Designing a minibinder for a carboxymuconolactone decarboxylase-like protein

The target is a carboxymuconolactone decarboxylase-like domain-containing protein from Pseudomonadota, possibly a single domain of it.

Target sequence: MSRLTPLDPAKLDPATAALYNQLLQDYGPYANMLSAFAPRPPALKHFFSYLVQSREDGLISPRHLEIALLTASKAHACHYCVTLHTPKLAAHGISQEAIDRLLEPQVPGLDEQDLAVRDYAVLVTLTPAQVSDEFYRKLQSFFSEEQIVELTIRIALCSFFKRFNEALEVPQEDVVALELEHGAA

Starting binder, 70 residues: NEEARKIKTVKEFAKWLKDLKDKAKDLMRELAEEYPENRDWLLENVRRLDSMSDEEIRQLAIVIQIQFLR

Predicted starting complex, target first:
């Protein structure tokens, strides 16, 4: 299914192999996406180092971050991204009903801040020039400038990974491994 | 367009936009009056509606429903 040669970790140079394996352990079981970046070690290192740092910094709550990323994934119809982020959001106490209805105007269990994040993810993903001054002021009432920049980066990166994964036909991740990562304590 | 405002799902609203294009254009013209910051974008979508793909209509439906129809 992938356009890329299947990764054989034994054929990577030792430094790249060590980085690949470290990211599988430290970041998560995303072997297909990490394999797709492995032919470009600087990209493998620097994109995923940022993603690890973003998680460690915790500027955006995991709940808000996963609302944004699943919304973006659904909005631009990225199946890989939806499969990746659905168990992540479920792990943060959002019901399956809310997940299924995430793109509806009203979503059960989401509060005003949750919905502002959801709306922002739609705008950034689909029509970023249409973020109104009124909407942006609402966002500022909930989030600091640092948080808004991080949120915007993470939403835009979702679109980056969508384009990358679709162009190279990167396979879905192992659903069981994703569920064990987020479902086990 | 009271009918449009009652539609709750993206799938149903996208179908309404596709199937009832004259009403969809009227709705977007009304919204352009209501939302001056988005007027040009809304009127551009009026001009483009007849040539939109199904995916373009779905994405339009998402934005209109959550930003302009609550």
């Amino acid at each position: 299914m992938s356009r890329l040669t299947p990764l054989d970790p034994a054929k990577l140079d030792p430094a790249t192999a060590a980085l690949y394996n470290q990211l599988l352990q430290d970041y998560g079981p995303y072997a297909n996406m990490l394999s797709a970046f492995a032919p470009r070690p600087p990209a493998l290192k620097h994109f995923f180092s940022y993603l690890v740092q973003s998680r460690e910094d915790g500027l955006i709550s995991p709940r808000h971050l996963e609302i944004a990323l699943l919304t973006a994934s659904k909005a631009h119809a990225c199946h890989y991204c939806v499969t990746l982020h659905t168990p992540k959001l479920a792990a943060h106490g959002i019901s399956q009903e809310a997940i299924d209805r995430l793109l509806e105007p009203q979503v059960p269990g989401l509060d005003e801040q949750d919905l502002a994040v959801r709306d922002y993810a739609v705008l950034v993903t689909l029509t970023p020039a249409q973020v109104s001054d009124e909407f942006y002021r609402k966002l500022q009432s909930f989030f600091s400038e640092e948080q808004i920049v991080e949120l915007t980066i993470r939403i835009a990166l979702c679109s980056f990974f969508k384009r990358f994964n679709e162009a190279l036909e990167v396979p879905q991740e192992d659903v069981v491994a994703l569920e064990l990562e987020h479902g086990a304590a | 367009n009271e009918e449009a405002r009652k539609i709750k799902t993206v799938k149903e609203f996208a179908k309404w936009l596709k199937d009832l294009k004259d009403k969809a254009k009227d709705l977007m013209r009304e919204l352009a009056e209501e939302y001056p910051e988005n007027r040009d974008w809304l009127l551009e979508n009026v001009r483009r509606l007849d040539s939109m793909s199904d995916e373009e209509i779905r994405q339009l439906a998402i934005v209109i429903q959550i930003q302009f129809l609550r």

All structures and binding outcomes here are predictions from modelled complexes of target and binder, not measurements.

Q: Gln67, in the binder's fifth helix, rests against the target's Leu123. Can the Gln67→Lys mutant out-bind the starting design in the prediction?

A: No, they are predicted to tie. Lys67 only grazes the target's Leu123, Gln130 and Ser132, so close packing by glutamine here seems to matter little. The starting design remains the running best.

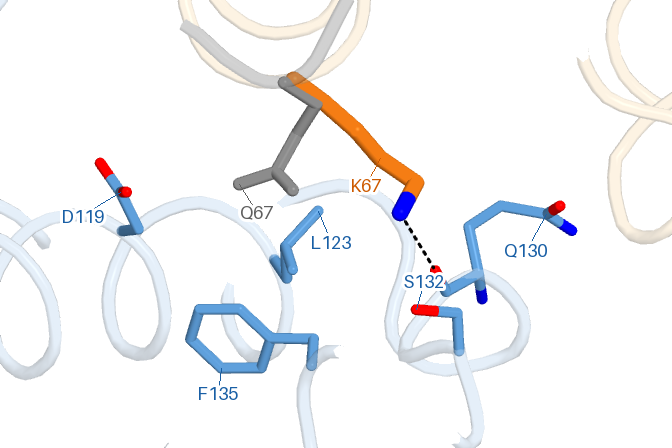
Gln67→Lys near the target's Leu123, Gln130 and Ser132, with the old side chain gray, the new one orange and target residues blue. In every panel, a dashed line is a polar contact in that particular model; the description keeps to bonds found in a majority of the models.

Q: The binder's Ile66 lies against the target's Asp119 and Val122, while Gln67 meets Leu123. Is Ile66→Trp/Gln67→Lys likely to gain or lose affinity?

A: It is predicted to lose a great deal, and no reliable bound arrangement emerges. Since Lys67 alone was tolerated, suspicion falls on Trp66, whose large ring may not fit where isoleucine sits against the target helix. Neither substitution is kept.

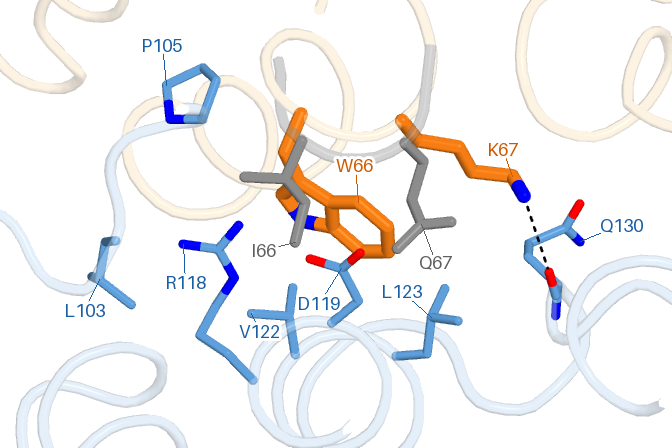
Ile66→Trp/Gln67→Lys with the target's Asp119, Val122 and Leu123.

Q: Asn38, in the binder's fourth helix, hydrogen-bonds to the target's Gln130, including its backbone. If we introduce Asn38→His, should we expect improvement?

A: No, expect a steep decline. The model cannot place this mutant with confidence. Histidine can form hydrogen bonds too, but its ring may present its polar atoms in unsuitable positions. Asn38 stays.

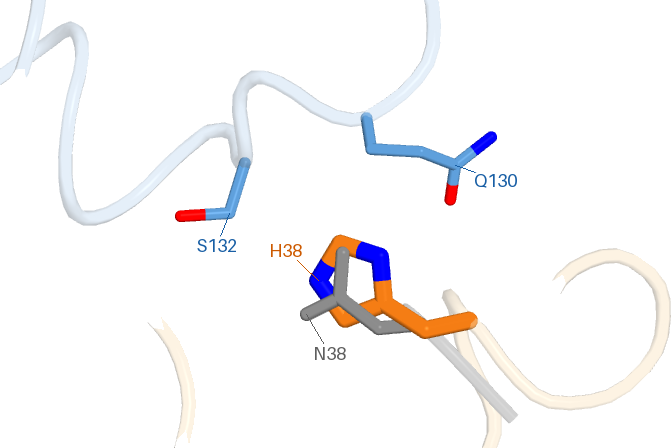
Asn38→His beside the target's Gln130 and Ser132.

Q: Can Asn38→Tyr, replacing that same partner of the target's Gln130, out-bind the running best in the model?

A: No, the prediction is a tie. Tyr38 keeps a hydrogen bond to the Gln130 backbone, adds one to Ser132 and packs against both. Elsewhere, the binder's Trp41 stops packing on Thr127, and its Ile66 trades Val122 for Leu103. Gains and losses may cancel, and tyrosine is not adopted. Size alone evidently does not explain the histidine result.

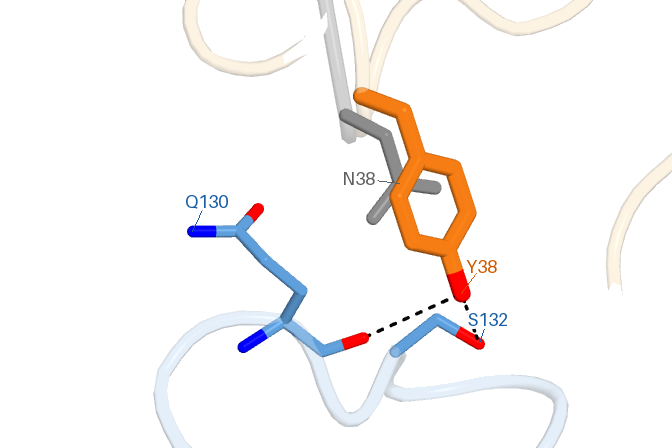
Asn38→Tyr beside the target's Gln130 and Ser132.

Q: Gln59, in the binder's fifth helix, leans on the target's Leu126. Is Gln59→Ala likely to gain or lose affinity?

A: A large loss is predicted, with no dependable binding position. Glutamine is polar at its tip, but its stem can cover a hydrophobic neighbor. Alanine probably leaves too little side chain to cover Leu126, and Gln59 is retained.

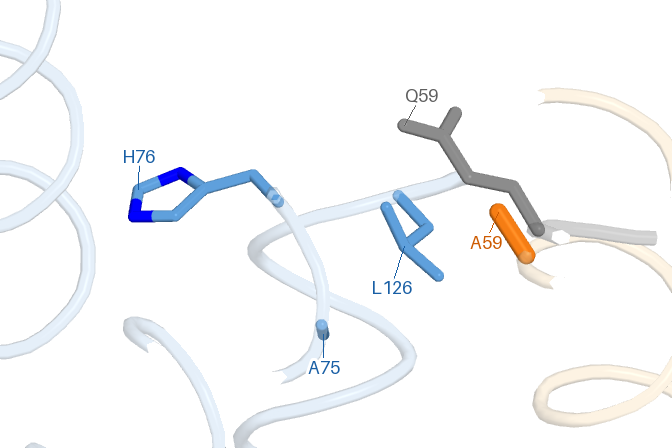
Gln59→Ala laid onto the earlier design's pose, with the target's Ala75, His76 and Leu126.

Q: The binder's Trp41 hydrogen-bonds to the target's Thr127 and packs against Thr127 and Gln130. Its Ile62 nestles among the target's Leu103, Val122 and Leu126. Should we expect improvement from Trp41→Phe/Ile62→Ala?

A: No, expect much weaker binding; the modelled complex becomes uncertain. Phenylalanine lacks tryptophan's hydrogen-bond donor, and alanine would leave a hydrophobic patch underfilled. Either or both could be responsible, and both are discarded.

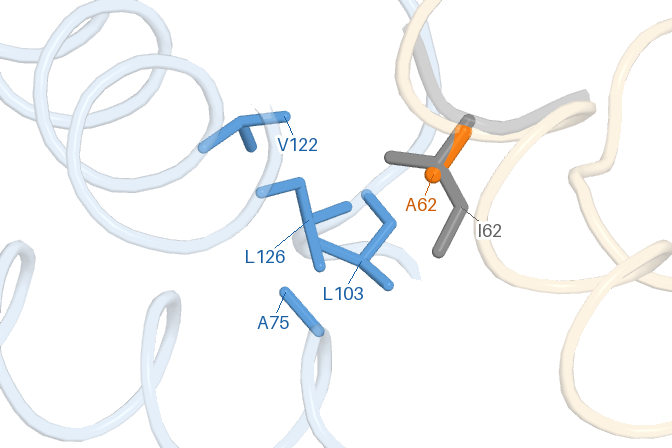
Ile62→Ala with the target's Ala75, Leu103, Val122 and Leu126.

Q: The binder's Asn1 has no lasting target contact, whereas its Asn38 hydrogen-bonds to the target's Gln130. Can Asn1→Gly/Asn38→Gln beat the running best in predicted binding?

A: No, it is predicted to fall far short, without a trustworthy placement. Glutamine carries asparagine's amide one carbon farther out, which could spoil the fit at Gln130. That makes it the likelier cause, though this pair alone cannot establish it. Neither is kept.

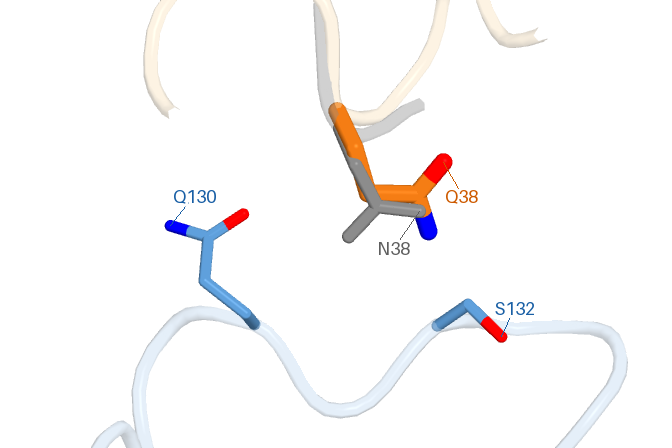
Asn38→Gln beside the target's Gln130 and Ser132.

Q: Gln65, in the binder's fifth helix, touches Pro105 in a target loop. Is Gln65→Arg likely to gain or lose affinity?

A: It is predicted to gain. Arg65 still packs on Pro105 and forms a salt bridge with the target's Glu104. The binder's Val10 now packs against Glu104 and makes a backbone hydrogen bond to it, while Ile66 exchanges Val122 for Leu103. A long, positive side chain plausibly secures this acidic loop. This mutant becomes the running best.

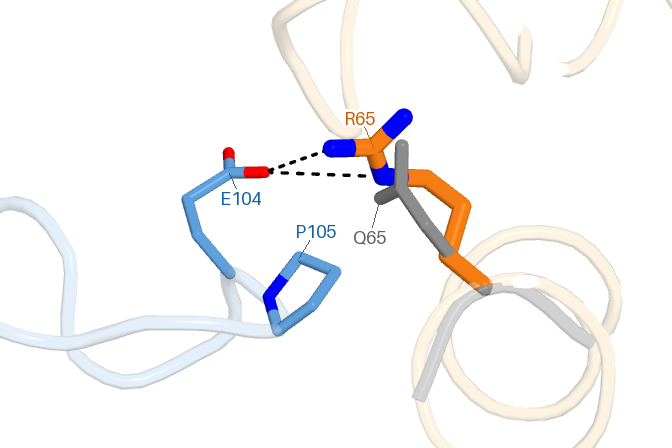
Gln65→Arg with the target's Glu104 and Pro105.

Q: Asn1, at the binder's amino terminus, makes no regular contact with the target. If we introduce Asn1→Gly alone, should we expect improvement?

A: No, expect no meaningful change. Gly1 also stays clear of the target and is not adopted. Its neutrality here supports the inference that Gln38 caused the earlier pair's predicted decline.

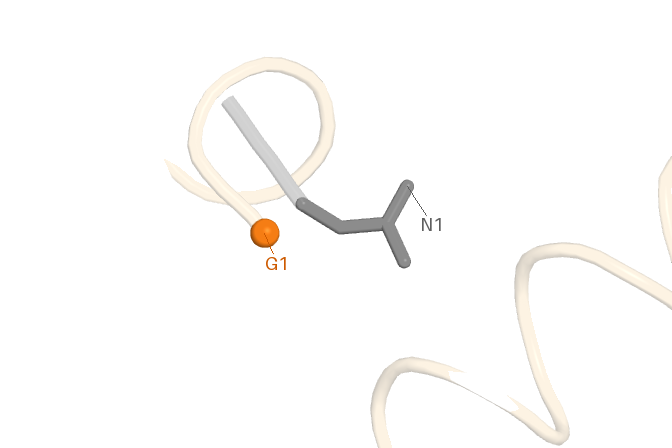
Asn1→Gly, with no target residue close enough to draw.

Q: The binder's Arg58 hydrogen-bonds to the backbone of the target's Lys74 and Ala75, and its Val63 sits against Leu126 and Thr127. Can Arg58→Lys/Val63→Ser out-bind the running best in the model?

A: No, it falls far behind in predicted binding and finds no convincing position. Lysine keeps the charge but lacks arginine's broad hydrogen-bonding head, while serine offers less hydrophobic surface than valine. Their effects cannot be separated, and both are dropped.

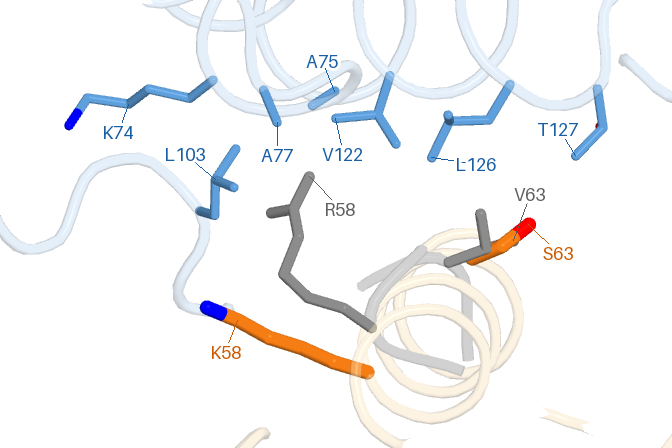
Arg58→Lys/Val63→Ser with the target's Lys74, Ala75, Leu126 and Thr127.

Q: The binder's Gln59 covers the target's Leu126, and its Ile66 now contacts Leu103, Arg118 and Asp119. Is Gln59→Glu/Ile66→Arg likely to gain or lose affinity?

A: A heavy loss is predicted, and the binder's placement is unreliable. Both substitutions bring charge toward hydrophobic surface, where shedding water is costly. Arg66 might pair with Asp119, but might also be repelled by Arg118. Neither can be singled out, and the running best stands.

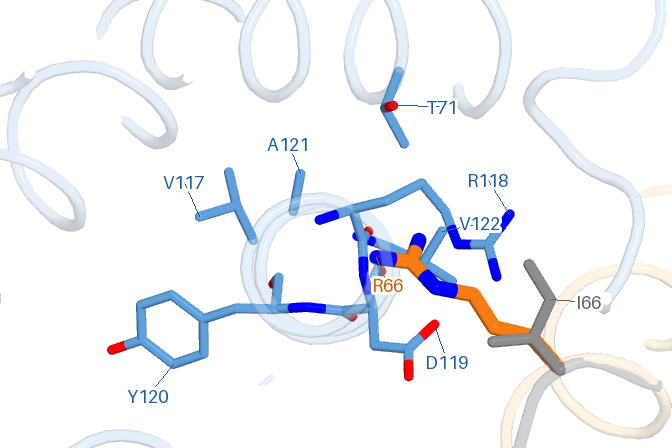
Ile66→Arg laid onto the earlier design's pose, with the target's Arg118, Asp119 and Val122.

Q: The binder's Glu37 packs on the target's Ser132 and hydrogen-bonds to the backbone of Asp133, close to that residue's negative charge. Its Arg58 holds the backbone of Lys74 and Ala75. Should we expect improvement from Glu37→Asp/Arg58→Pro?

A: No, expect a decline. The shorter Asp37 merely brushes Gln130 and Ser132, and Pro58 has no lasting target contact. Hydrogen bonds disappear at both sites, and proline may also strain the binder's helix, so the cost could come from either. The pair is set aside.

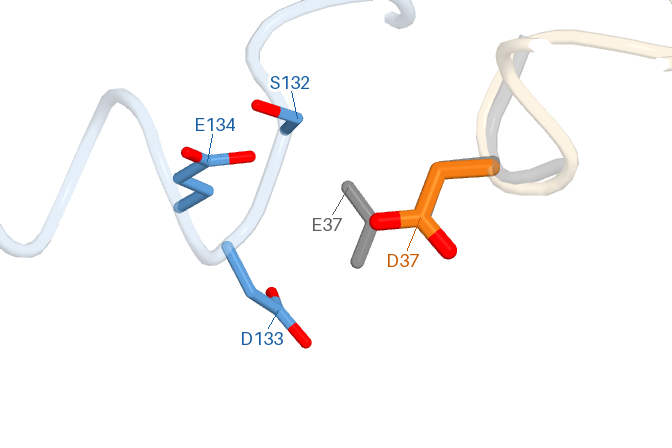
Glu37→Asp with the target's Ser132, Asp133 and Glu134.

Q: Ser53 lies in a binder loop with no steady target contact. Can Ser53→Asn out-bind the running best in the prediction?

A: No, they are predicted to finish level. Asn53 does not engage the target either, so this exchange of small polar residues probably leaves the interface alone. Ser53 stays.

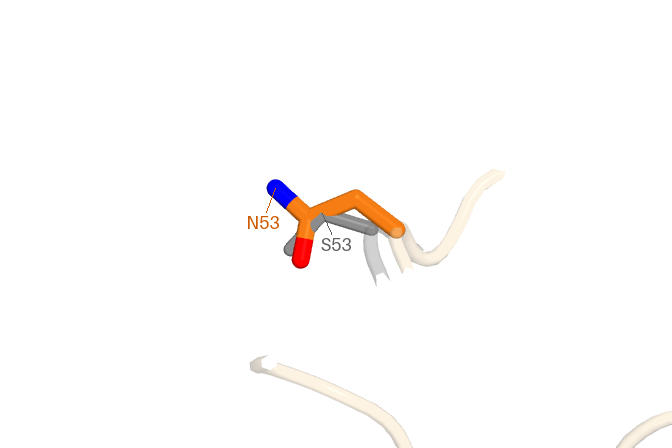
Ser53→Asn, with no target residue close enough to draw.

Q: The binder's Ile62 fills the patch formed by the target's Leu103, Val122 and Leu126. Is Ile62→Leu likely to gain or lose affinity?

A: It is predicted to lose. Leu62 reaches both leucines but misses Val122, and the binder's Arg65 loses its Glu104 salt bridge and Pro105 contact. The binder's Ile66 moves from Leu103 to Val122, and its Gln67 gains hydrogen bonds to the backbone of Gln130 and Ser132, apparently without compensating. Different branching seems enough to shift the binder, so isoleucine is retained.

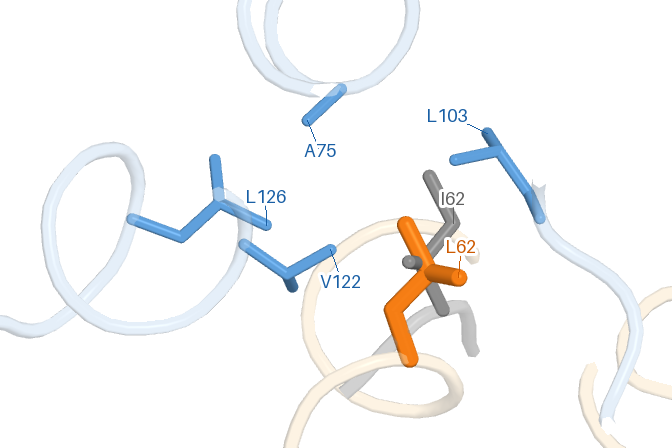
Ile62→Leu with the target's Ala75, Leu103, Val122 and Leu126.

Q: The binder's Asn38 still hydrogen-bonds to the target's Gln130. If we introduce Asn38→Phe, should we expect improvement?

A: Yes, improvement is expected. Phe38 packs on Gln130 with no hydrogen bond, so asparagine's bonds appear dispensable. The binder's Glu37 leaves Ser132 and Asp133, giving up its contacts but also escaping a like charge. Aromatic packing and reduced repulsion may both help. A six-membered ring seems to suit this site better than histidine or glutamine, though tyrosine only tied, and was tested before Arg65 was present. Phe38 joins Arg65 in the running best.

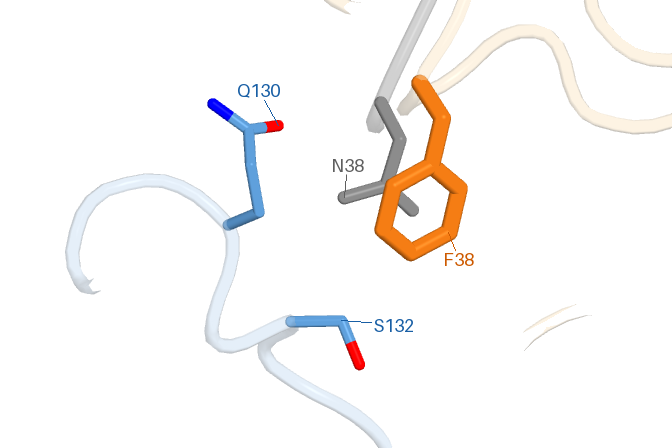
Asn38→Phe beside the target's Gln130 and Ser132.

Q: Lys11, in the binder's second helix, and Leu20, in a binder loop, both lack steady target contacts. Can Lys11→Glu/Leu20→Asn out-bind the running best in the model?

A: Yes, it is predicted to. Asn20 remains off the interface, and Glu11 sits near the target's Glu104, a pairing that would normally repel. The contacts do not explain the gain, and neither substitution can take the credit alone. Both enter the running best.

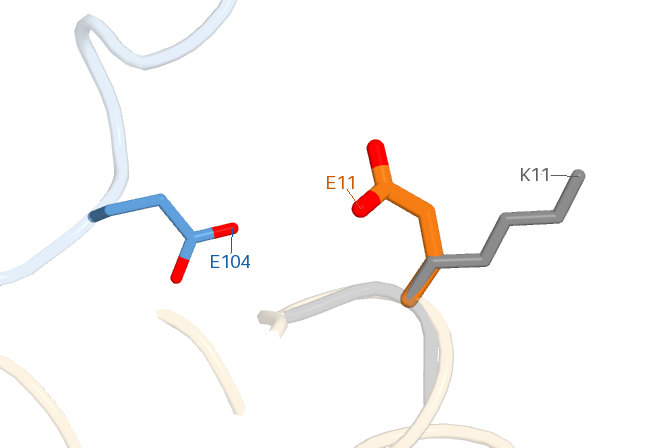
Lys11→Glu near the target's Glu104.

Q: The binder's Gln59 and Val63 both rest on the target's Leu126, and Val63 also meets Thr127. Is Gln59→Ser/Val63→Trp likely to gain or lose affinity?

A: It is predicted to lose sharply, with no credible complex. Serine may be too short, as alanine seemed to be, and tryptophan may crowd a space suited to valine. Their shares are unknown, and neither is kept.

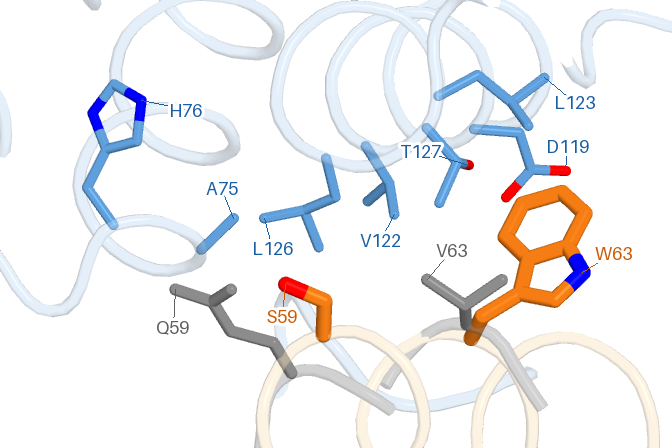
Gln59→Ser/Val63→Trp with the target's Leu123, Leu126 and Thr127.

The overall best design carries Lys11→Glu/Leu20→Asn/Asn38→Phe/Gln65→Arg. It is predicted to bind far better than the starting design, and its interface is modelled with confidence.

Final sequence: NEEARKIKTVEEFAKWLKDNKDKAKDLMRELAEEYPEFRDWLLENVRRLDSMSDEEIRQLAIVIRIQFLR

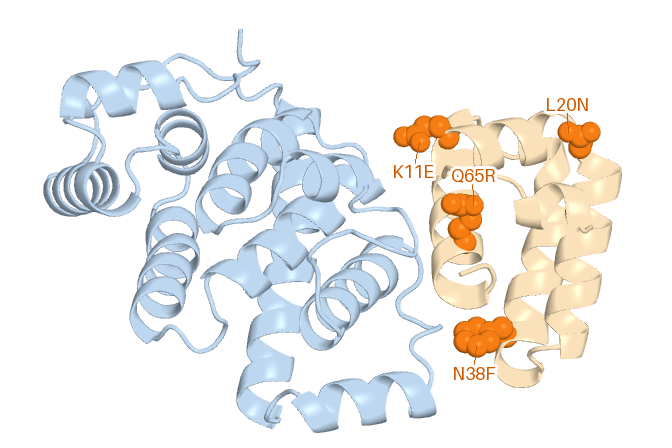
The whole final complex, with the target pale blue, the binder pale orange and side chains that differ from the start as orange spheres.

The predictions favor a binder helix fitted closely to the target's Leu103, Val122 and Leu126. On the binder, that means isoleucine rather than leucine at 62, a side chain with glutamine's reach at 59, and probably the compact hydrophobic Val63 and Ile66. Around this core, they favor Arg65 paired with the target's Glu104, which the binder's Val10 also contacts, and Phe38 against the target's Gln130. The binder's Arg58, bonded to the backbone of Lys74 and Ala75, and Trp41, bonded to Thr127, look worth keeping, though both were changed only in pairs.

The models argue against alanine at binder position 59 and histidine or glutamine at 38. Paired substitutions also warn against shrinking the core residues, enlarging them to tryptophan or giving them a charge. Positions 1, 53 and 67 tolerate the substitutions tried, while Glu11 and Asn20 are favored together for reasons the contacts do not reveal.